# Side-chain changes in a minibinder against a Flavobacteriaceae sorting-domain protein

The target is a secretion system C-terminal sorting domain-containing protein from Flavobacteriaceae.

Target sequence: MKKIYILFLMTFCLLVSAQEKVVNLPMQNSNIPQIADFKLYPNPVADRTVYITTKENKAKDIVVYNIFGEVVLKQRLIAKQLNISKLIPGMYLMQVTENKKTVTRKLVVK

Starting binder, a 64-residue helical miniprotein: EDIIEIFLKMLLNGSDDDDGDDADMSKEEKIKYLEKAIKEAENNPEKKPYLPKIKKALEKVKSS

Modelled complex:
């Protein structure tokens, strides 16, 4: 009786220890390809201008959000220079879309 | 979708895995920034729903 109970208990433990379920990233569904050679500089930026370059160097749609998700800058950029003089010091999220590919980057304005 | 969640994750996780040329904020800078955001949200009814998340992020920064 005791030996059969111990054997059953050990078998049950083996089944439980095989279930280390870490709930991964519930919803990071980024099938969006990365933009090759994406560069955003300077970052942090203390001046009025940031530079955005990519391998393709095509026209880009720029959207900058504050912490509340408000759009504080929205611009189609053909050049490399983006004027950010209307951004007050702080942290922002920049989304850049080029040729249907989108990246998100942190922008720190000093 | 949920920009504030992404924003707060990037603020809290700063240079964890990507130190070097990333834009980093010091702990003190993060605290001041979040406190400023709390004051703005308290003064704007449209932003008040964000207060719990911002306050939680501030506590995480202070305890790190």
């Amino acid at each position: 009786m005791k030996k059969i109970y111990i054997l059953f208990l050990m078998t049950f433990c083996l089944l439980v220890s095989a279930q280390e379920k870490v709930v991964n990233l519930p919803m990071q569904n980024s099938n969006i390809p990365q933009i090759a050679d994406f560069k955003l500089y300077p970052n942090p930026v203390a001046d009025r201008t940031v530079y955005i370059t990519t391998k393709e160097n095509k026209a880009k749609d720029i959207v900058v959000y504050n912490i509340f998700g408000e759009v504080v800058l929205k611009q189609r950029l053909i050049a490399k220079q983006l004027n950010i003089s209307k951004l007050i010091p702080g942290m922002y999220l920049m989304q850049v879309t080029e040729n249907k590919k989108t990246v998100t980057r942190k922008l720190v304005v000093k | 979708e949920d920009i504030i969640e992404i924003f707060l994750k990037m603020l809290l996780n700063g240079s964890d895995d990507d130190d070097g040329d990333d834009a980093d904020m010091s702990k003190e800078e993060k605290i001041k920034y979040l406190e400023k955001a709390i004051k703005e949200a308290e003064n704007n009814p449209e932003k008040k729903p964000y207060l719990p998340k911002i306050k939680k992020a501030l506590e995480k920064v202070k305890s790190s």

The site combines target strand residues, including M91, L93 and K106, with loop residues such as I67, F68 and K110. All structures and binding effects here come from computation, not measurement. Each trial modifies the incumbent, the best design so far, and is compared with it. Substitutions are always in the binder, and the residues they touch are the target's.

## Trial 1: I4E/L34Y

I4 in helix 1 and L34 in helix 2 both graze target I67. The variant ranks worse and is dropped. Y34 reaches I67 and M91, but E4 finds no lasting partner, and binder I6 leaves target L93. A charge beside hydrophobic I67 may be unfavorable, though the tyrosine could also be responsible.

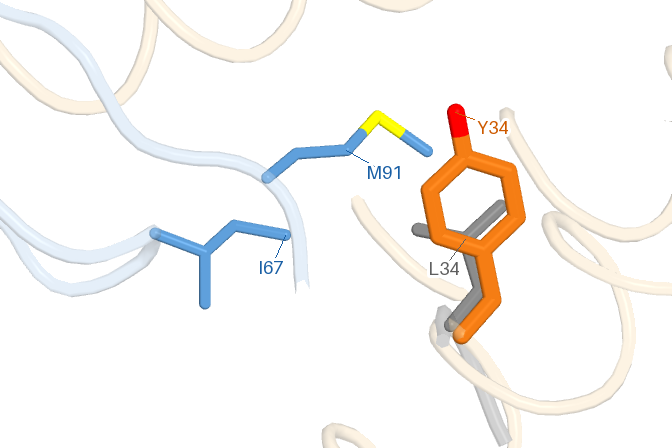
L34Y near target I67 and M91, with the old binder overlaid on the new pose (old side chain gray, new orange, target residues blue). Here and below, any dashes link polar atoms that lie close in one sampled model; a bond that most other predictions lack is treated as absent in the text.

## Trial 2: F7L/I54L

F7 in helix 1 lies against target N66, I67, M91, Y92 and L93, while I54 in helix 3 meets I67 and F68. The pair is predicted to be harmless, with no gain, so the incumbent stays. L7 keeps all but N66, and L54 keeps its predecessor's partners. Leucine apparently covers much the same greasy surface.

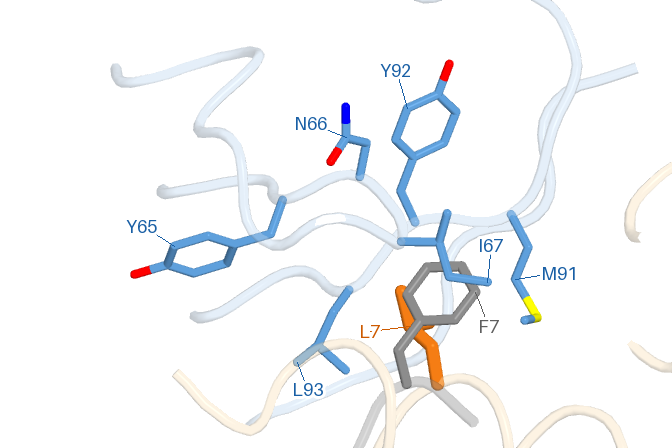
F7L beside target I67, M91, Y92 and L93.

## Trial 3: E1Q/F7L

E1 makes no consistent target contact, and F7 spans the patch from N66 to L93. Predicted binding is stronger, and this becomes the incumbent. Q1 stays off the target, L7 again gives up only N66, and binder I3 gains target L93. Since F7L also appears in the neutral trial 2, it cannot take the credit alone.

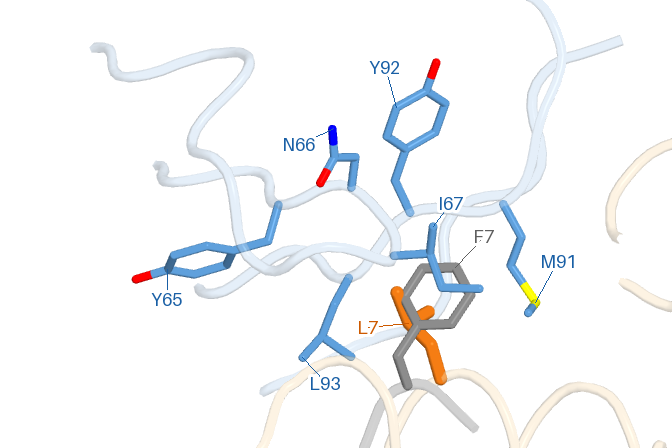
F7L with target N66, I67, M91 and L93.

## Trial 4: Y33I/K47V

Y33 in helix 2 covers target I67, G90 and M91 and hydrogen-bonds to the M91 backbone. K47 in helix 3 touches F68 and forms a salt bridge with E70. The result is a far poorer predicted binder and is discarded. I33 only brushes M91, and V47 keeps F68 without the salt bridge. Neither side chain can replace the lost polar interaction, which probably contributes to the drop.

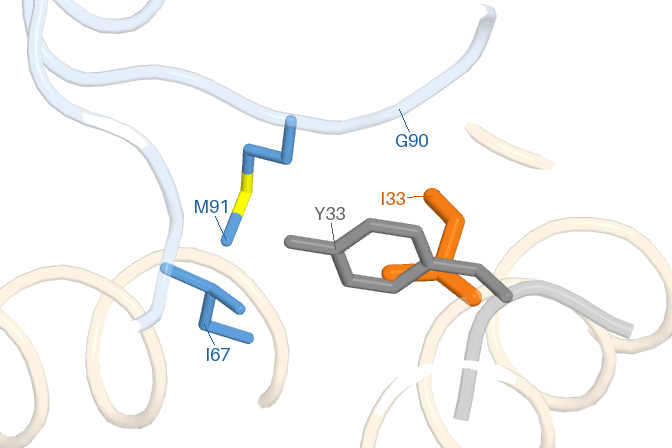
Y33I next to target I67, G90 and M91.

## Trial 5: I4F/L7S

I4 now rests on target I67, and L7 on I67, M91, Y92 and L93. Predicted binding is essentially unchanged, and neither substitution is kept. F4 and S7 each touch only I67. The contacts do not explain why shrinking position 7 costs so little.

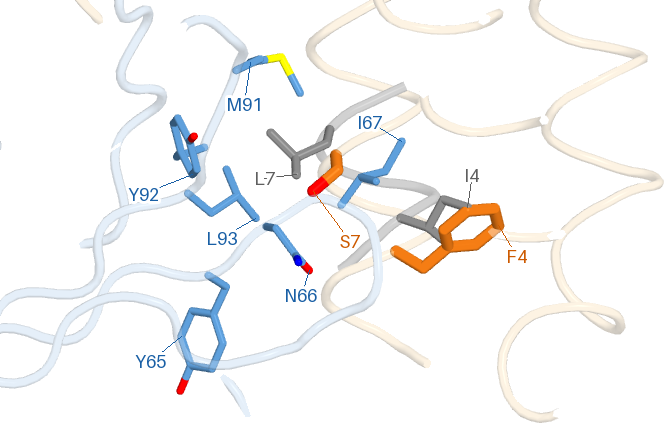
L7S and I4F near target I67, M91, Y92 and L93.

## Trial 6: I6R/E29D

I6 in helix 1 sits against target L93, and E29 in helix 2 forms a salt bridge with K110. Together the substitutions are predicted to be harmful and are set aside. R6 touches L93 and T104, while the shorter D29 loses K110. Either the broken bridge or a charge beside a leucine could be the cost.

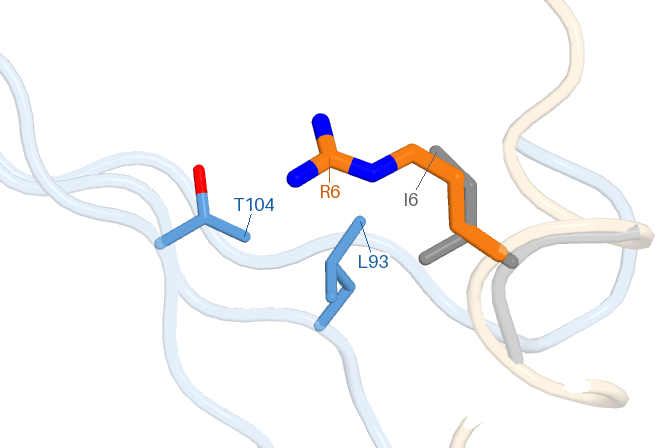
I6R beside target L93 and T104.

## Trial 7: I4V/I6V

The two isoleucines contact target I67 and L93, respectively. With valines the design ranks worse, so the incumbent stands. V4 shifts to F68 and V6 stays on L93. The smaller side chains may bury less hydrophobic surface.

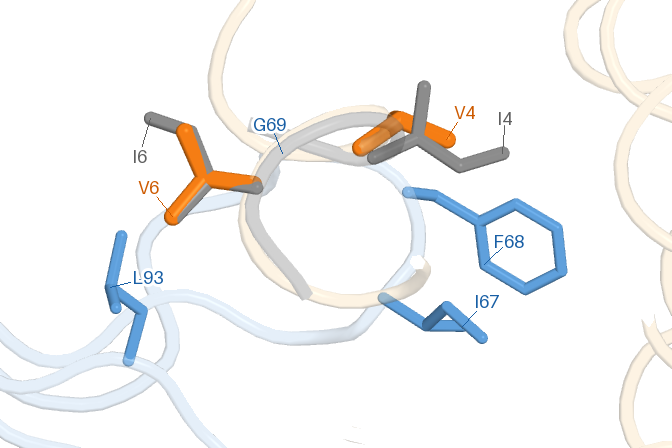
I4V and I6V with target I67, F68, G69 and L93.

## Trial 8: I6F

Here I6, which leans on target L93, changes alone. Predicted binding weakens, and isoleucine stays. F6 still meets L93, but binder M10 loses that residue, binder M25 loses M91, and binder D24 loses its salt bridge to K106. With arginine and valine also appearing in poorer variants, isoleucine's particular shape seems to suit this spot.

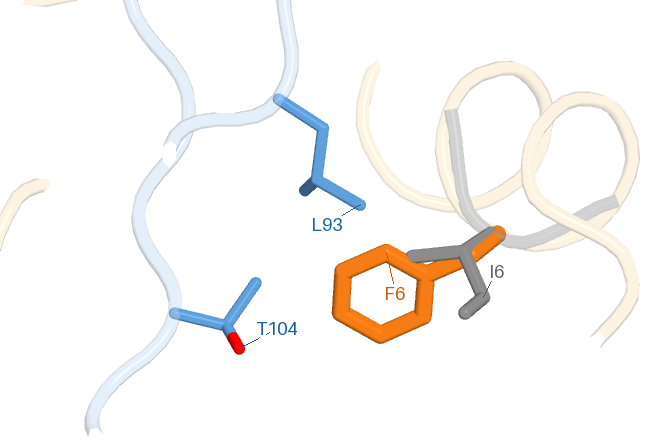
I6F near target L93 and T104.

## Trial 9: E40L

E40 in helix 2 touches target F68 and lies near the like-charged E70. Leucine here is predicted to be harmful and is not retained. L40 keeps F68 and removes the apparent repulsion, so the contacts leave this result unexplained.

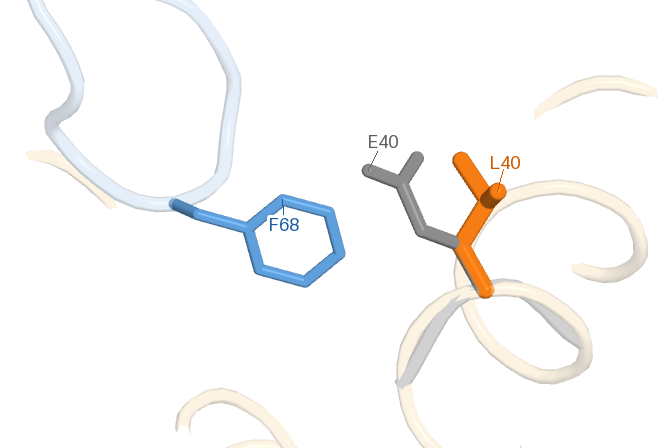
E40L beside target F68, with the old binder overlaid on the new pose.

## Trial 10: K36R/A37N

In helix 2, K36 skims target I88 and P89, and A37 skims I67 and F68. The variant is a better predicted binder and takes over as incumbent. R36 lies against I88 and hydrogen-bonds to the P89 backbone, while N37 settles onto I67 and F68. Binder E40 is also no longer close to target E70. Arginine's reach and asparagine's extra bulk plausibly tighten this edge, but their shares cannot be separated.

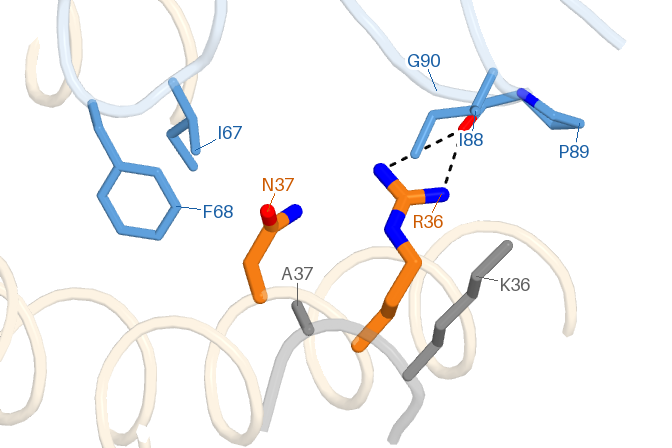
K36R and A37N among target I67, F68, I88, P89 and G90.

## Trial 11: I4F/E29D

I4 touches target I67, and E29 both rests against K110 and pairs with its charge. The design ranks about level and is not adopted. F4 keeps I67, D29 loses K110, and binder A23 picks up target P44 and V108. The salt bridge looks dispensable here, which points toward I6R in trial 6, although the background differs.

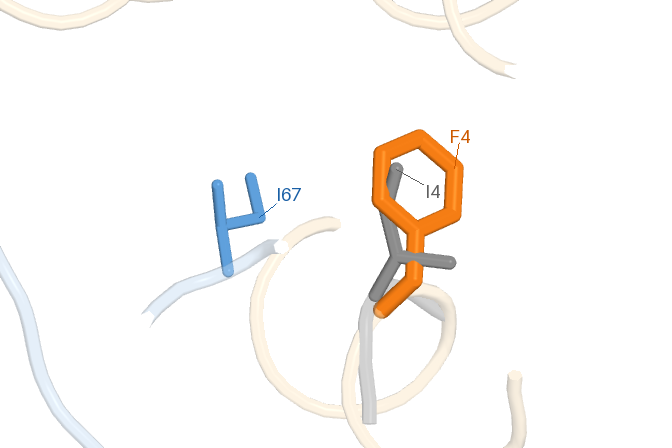
I4F against target I67.

## Trial 12: M10W

M10 in helix 1 contacts target L93 and K106. This substitution is predicted to be helpful and is carried forward. W10 keeps both partners and adds T104 and R105. The broad indole ring probably covers more of the strand surface, including the nonpolar parts of these polar residues. As the only change, it earns the credit.

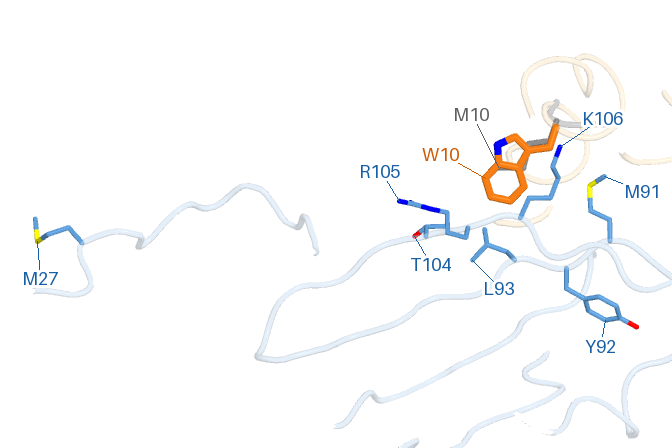
M10W with target L93, T104, R105 and K106.

## Trial 13: I4F/D24K

I4 rests on target I67, while loop residue D24 makes a salt bridge with K106 and a backbone hydrogen bond with K110. The pair proves neutral in the prediction and is left behind. F4 holds I67, but K24 only grazes P44, V108 and K110. A new salt bridge from binder D18 to target R105 may offset the loss.

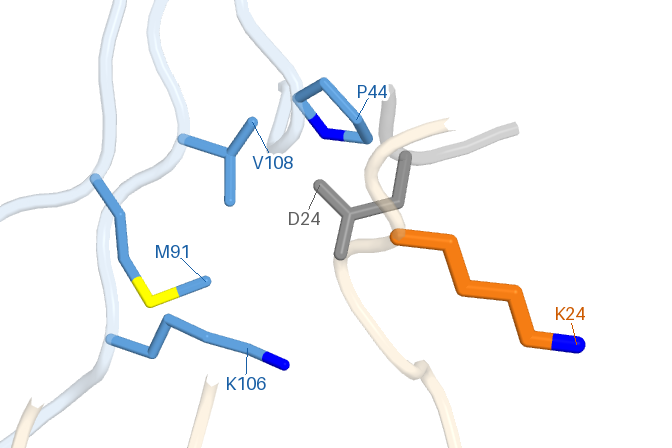
D24K near target P44, K106 and V108.

## Trial 14: D17L/A41M

Loop residue D17 has no regular partner, and A41 in helix 2 touches target F68. This is a poorer predicted binder, so the incumbent remains. L17 brushes target N29, T104 and R105, and M41 stays on F68. However, binder I54 loses F68, and binder Y50 loses its hydrogen bond to the F68 backbone. Methionine may crowd that area, though the same bond disappears without a net penalty in trial 13.

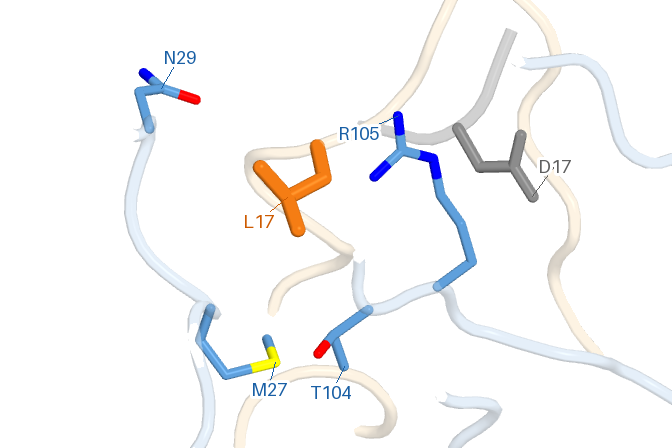
D17L near target N29, T104 and R105, with the old binder overlaid on the new pose.

## Trial 15: I3F/Y33S

I3 in helix 1 contacts target Y65, G69 and L93, while Y33 covers I67, G90 and M91 and bonds to the M91 backbone. Predicted binding is much weaker, and the pair is rejected. F3 is left grazing G69, and S33 makes only glancing contact with G90 and M91, without the hydrogen bond. Both replacements of Y33 accompany large drops, suggesting that it is an anchor, but neither is tested alone.

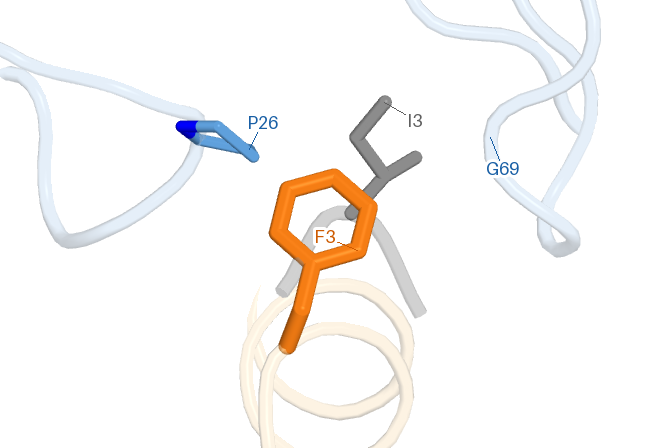
I3F near target P26 and G69, with the old binder overlaid on the new pose.

## Trial 16: G14D/A23L

These loop residues make only faint contact, G14 with target K106 and A23 with P44. The substitutions are predicted to be harmless but bring no benefit and are not kept. Neither new side chain engages the target consistently, which probably explains the indifference.

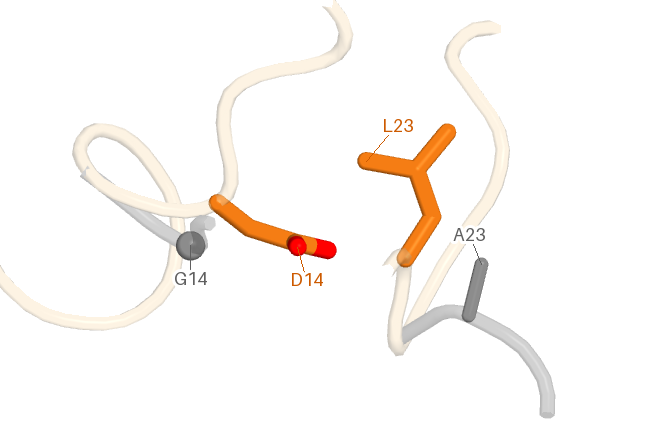
A23L and G14D, with the old binder overlaid on the new pose and no target residue close enough to draw.

## Trial 17: L8G/A23V

L8 in helix 1 lies against target I67, and A23 grazes P44. The variant ranks far worse and is dropped. V23 gains N43, P44 and a backbone hydrogen bond to K106, while G8 loses the target. Binder L8 also loses I67 in the neutral trials 11 and 13, so glycine's tendency to destabilize a helix is a likelier cause, though V23 cannot be excluded.

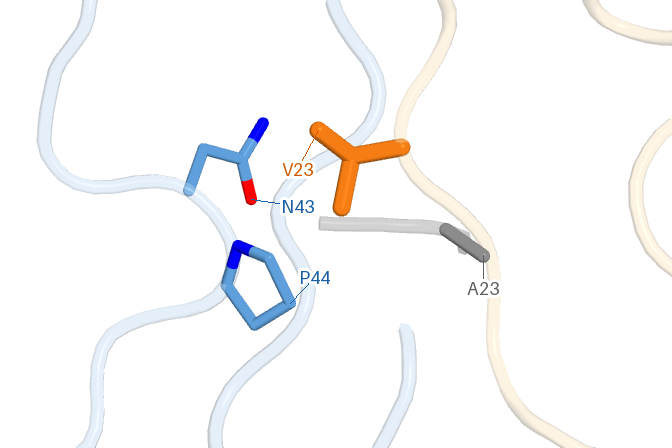
A23V beside target N43 and P44, with the old binder overlaid on the new pose.

## What the target wants from a binder

The best design comes from trial 12 and carries E1Q/F7L/M10W/K36R/A37N. It ranks far better than the start, with a confidently predicted interface.

Final sequence: QDIIEILLKWLLNGSDDDDGDDADMSKEEKIKYLERNIKEAENNPEKKPYLPKIKKALEKVKSS

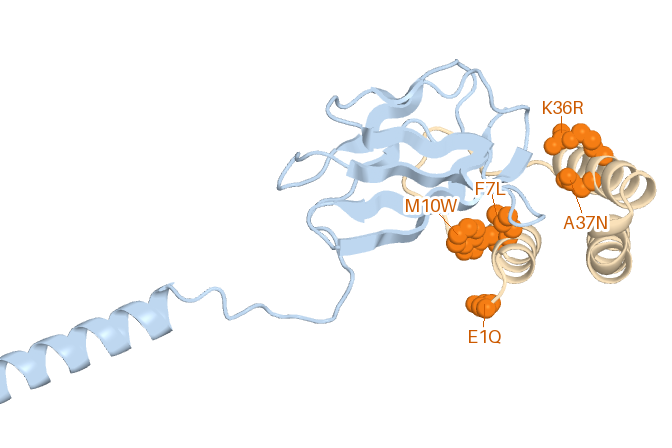
The final complex, with the target pale blue, the binder pale orange and side chains that differ from the start as orange spheres.

The predictions favor a hydrophobic helix 1 over target I67, M91 and L93, with isoleucine at binder positions 3 and 6, leucine at 8, and tryptophan at 10 reaching T104 through K106. Leucine serves at 7, although that position is forgiving, and position 4 accepts isoleucine or phenylalanine.

On helix 2, they favor Y33 for its ring and its hydrogen bond to the target M91 backbone, plus the R36/N37 pair along the target loops. Binder E40, A41, K47, Y50 and I54 surround target F68, with K47 also pairing with E70. The salt bridges from binder D24 and E29 appear more negotiable.

Avoid phenylalanine at 6 and leucine at 40, each predicted to be harmful alone. On the less direct evidence of paired substitutions, also avoid replacing Y33, putting glycine at 8, adding charge at 4 or 6, or enlarging A41.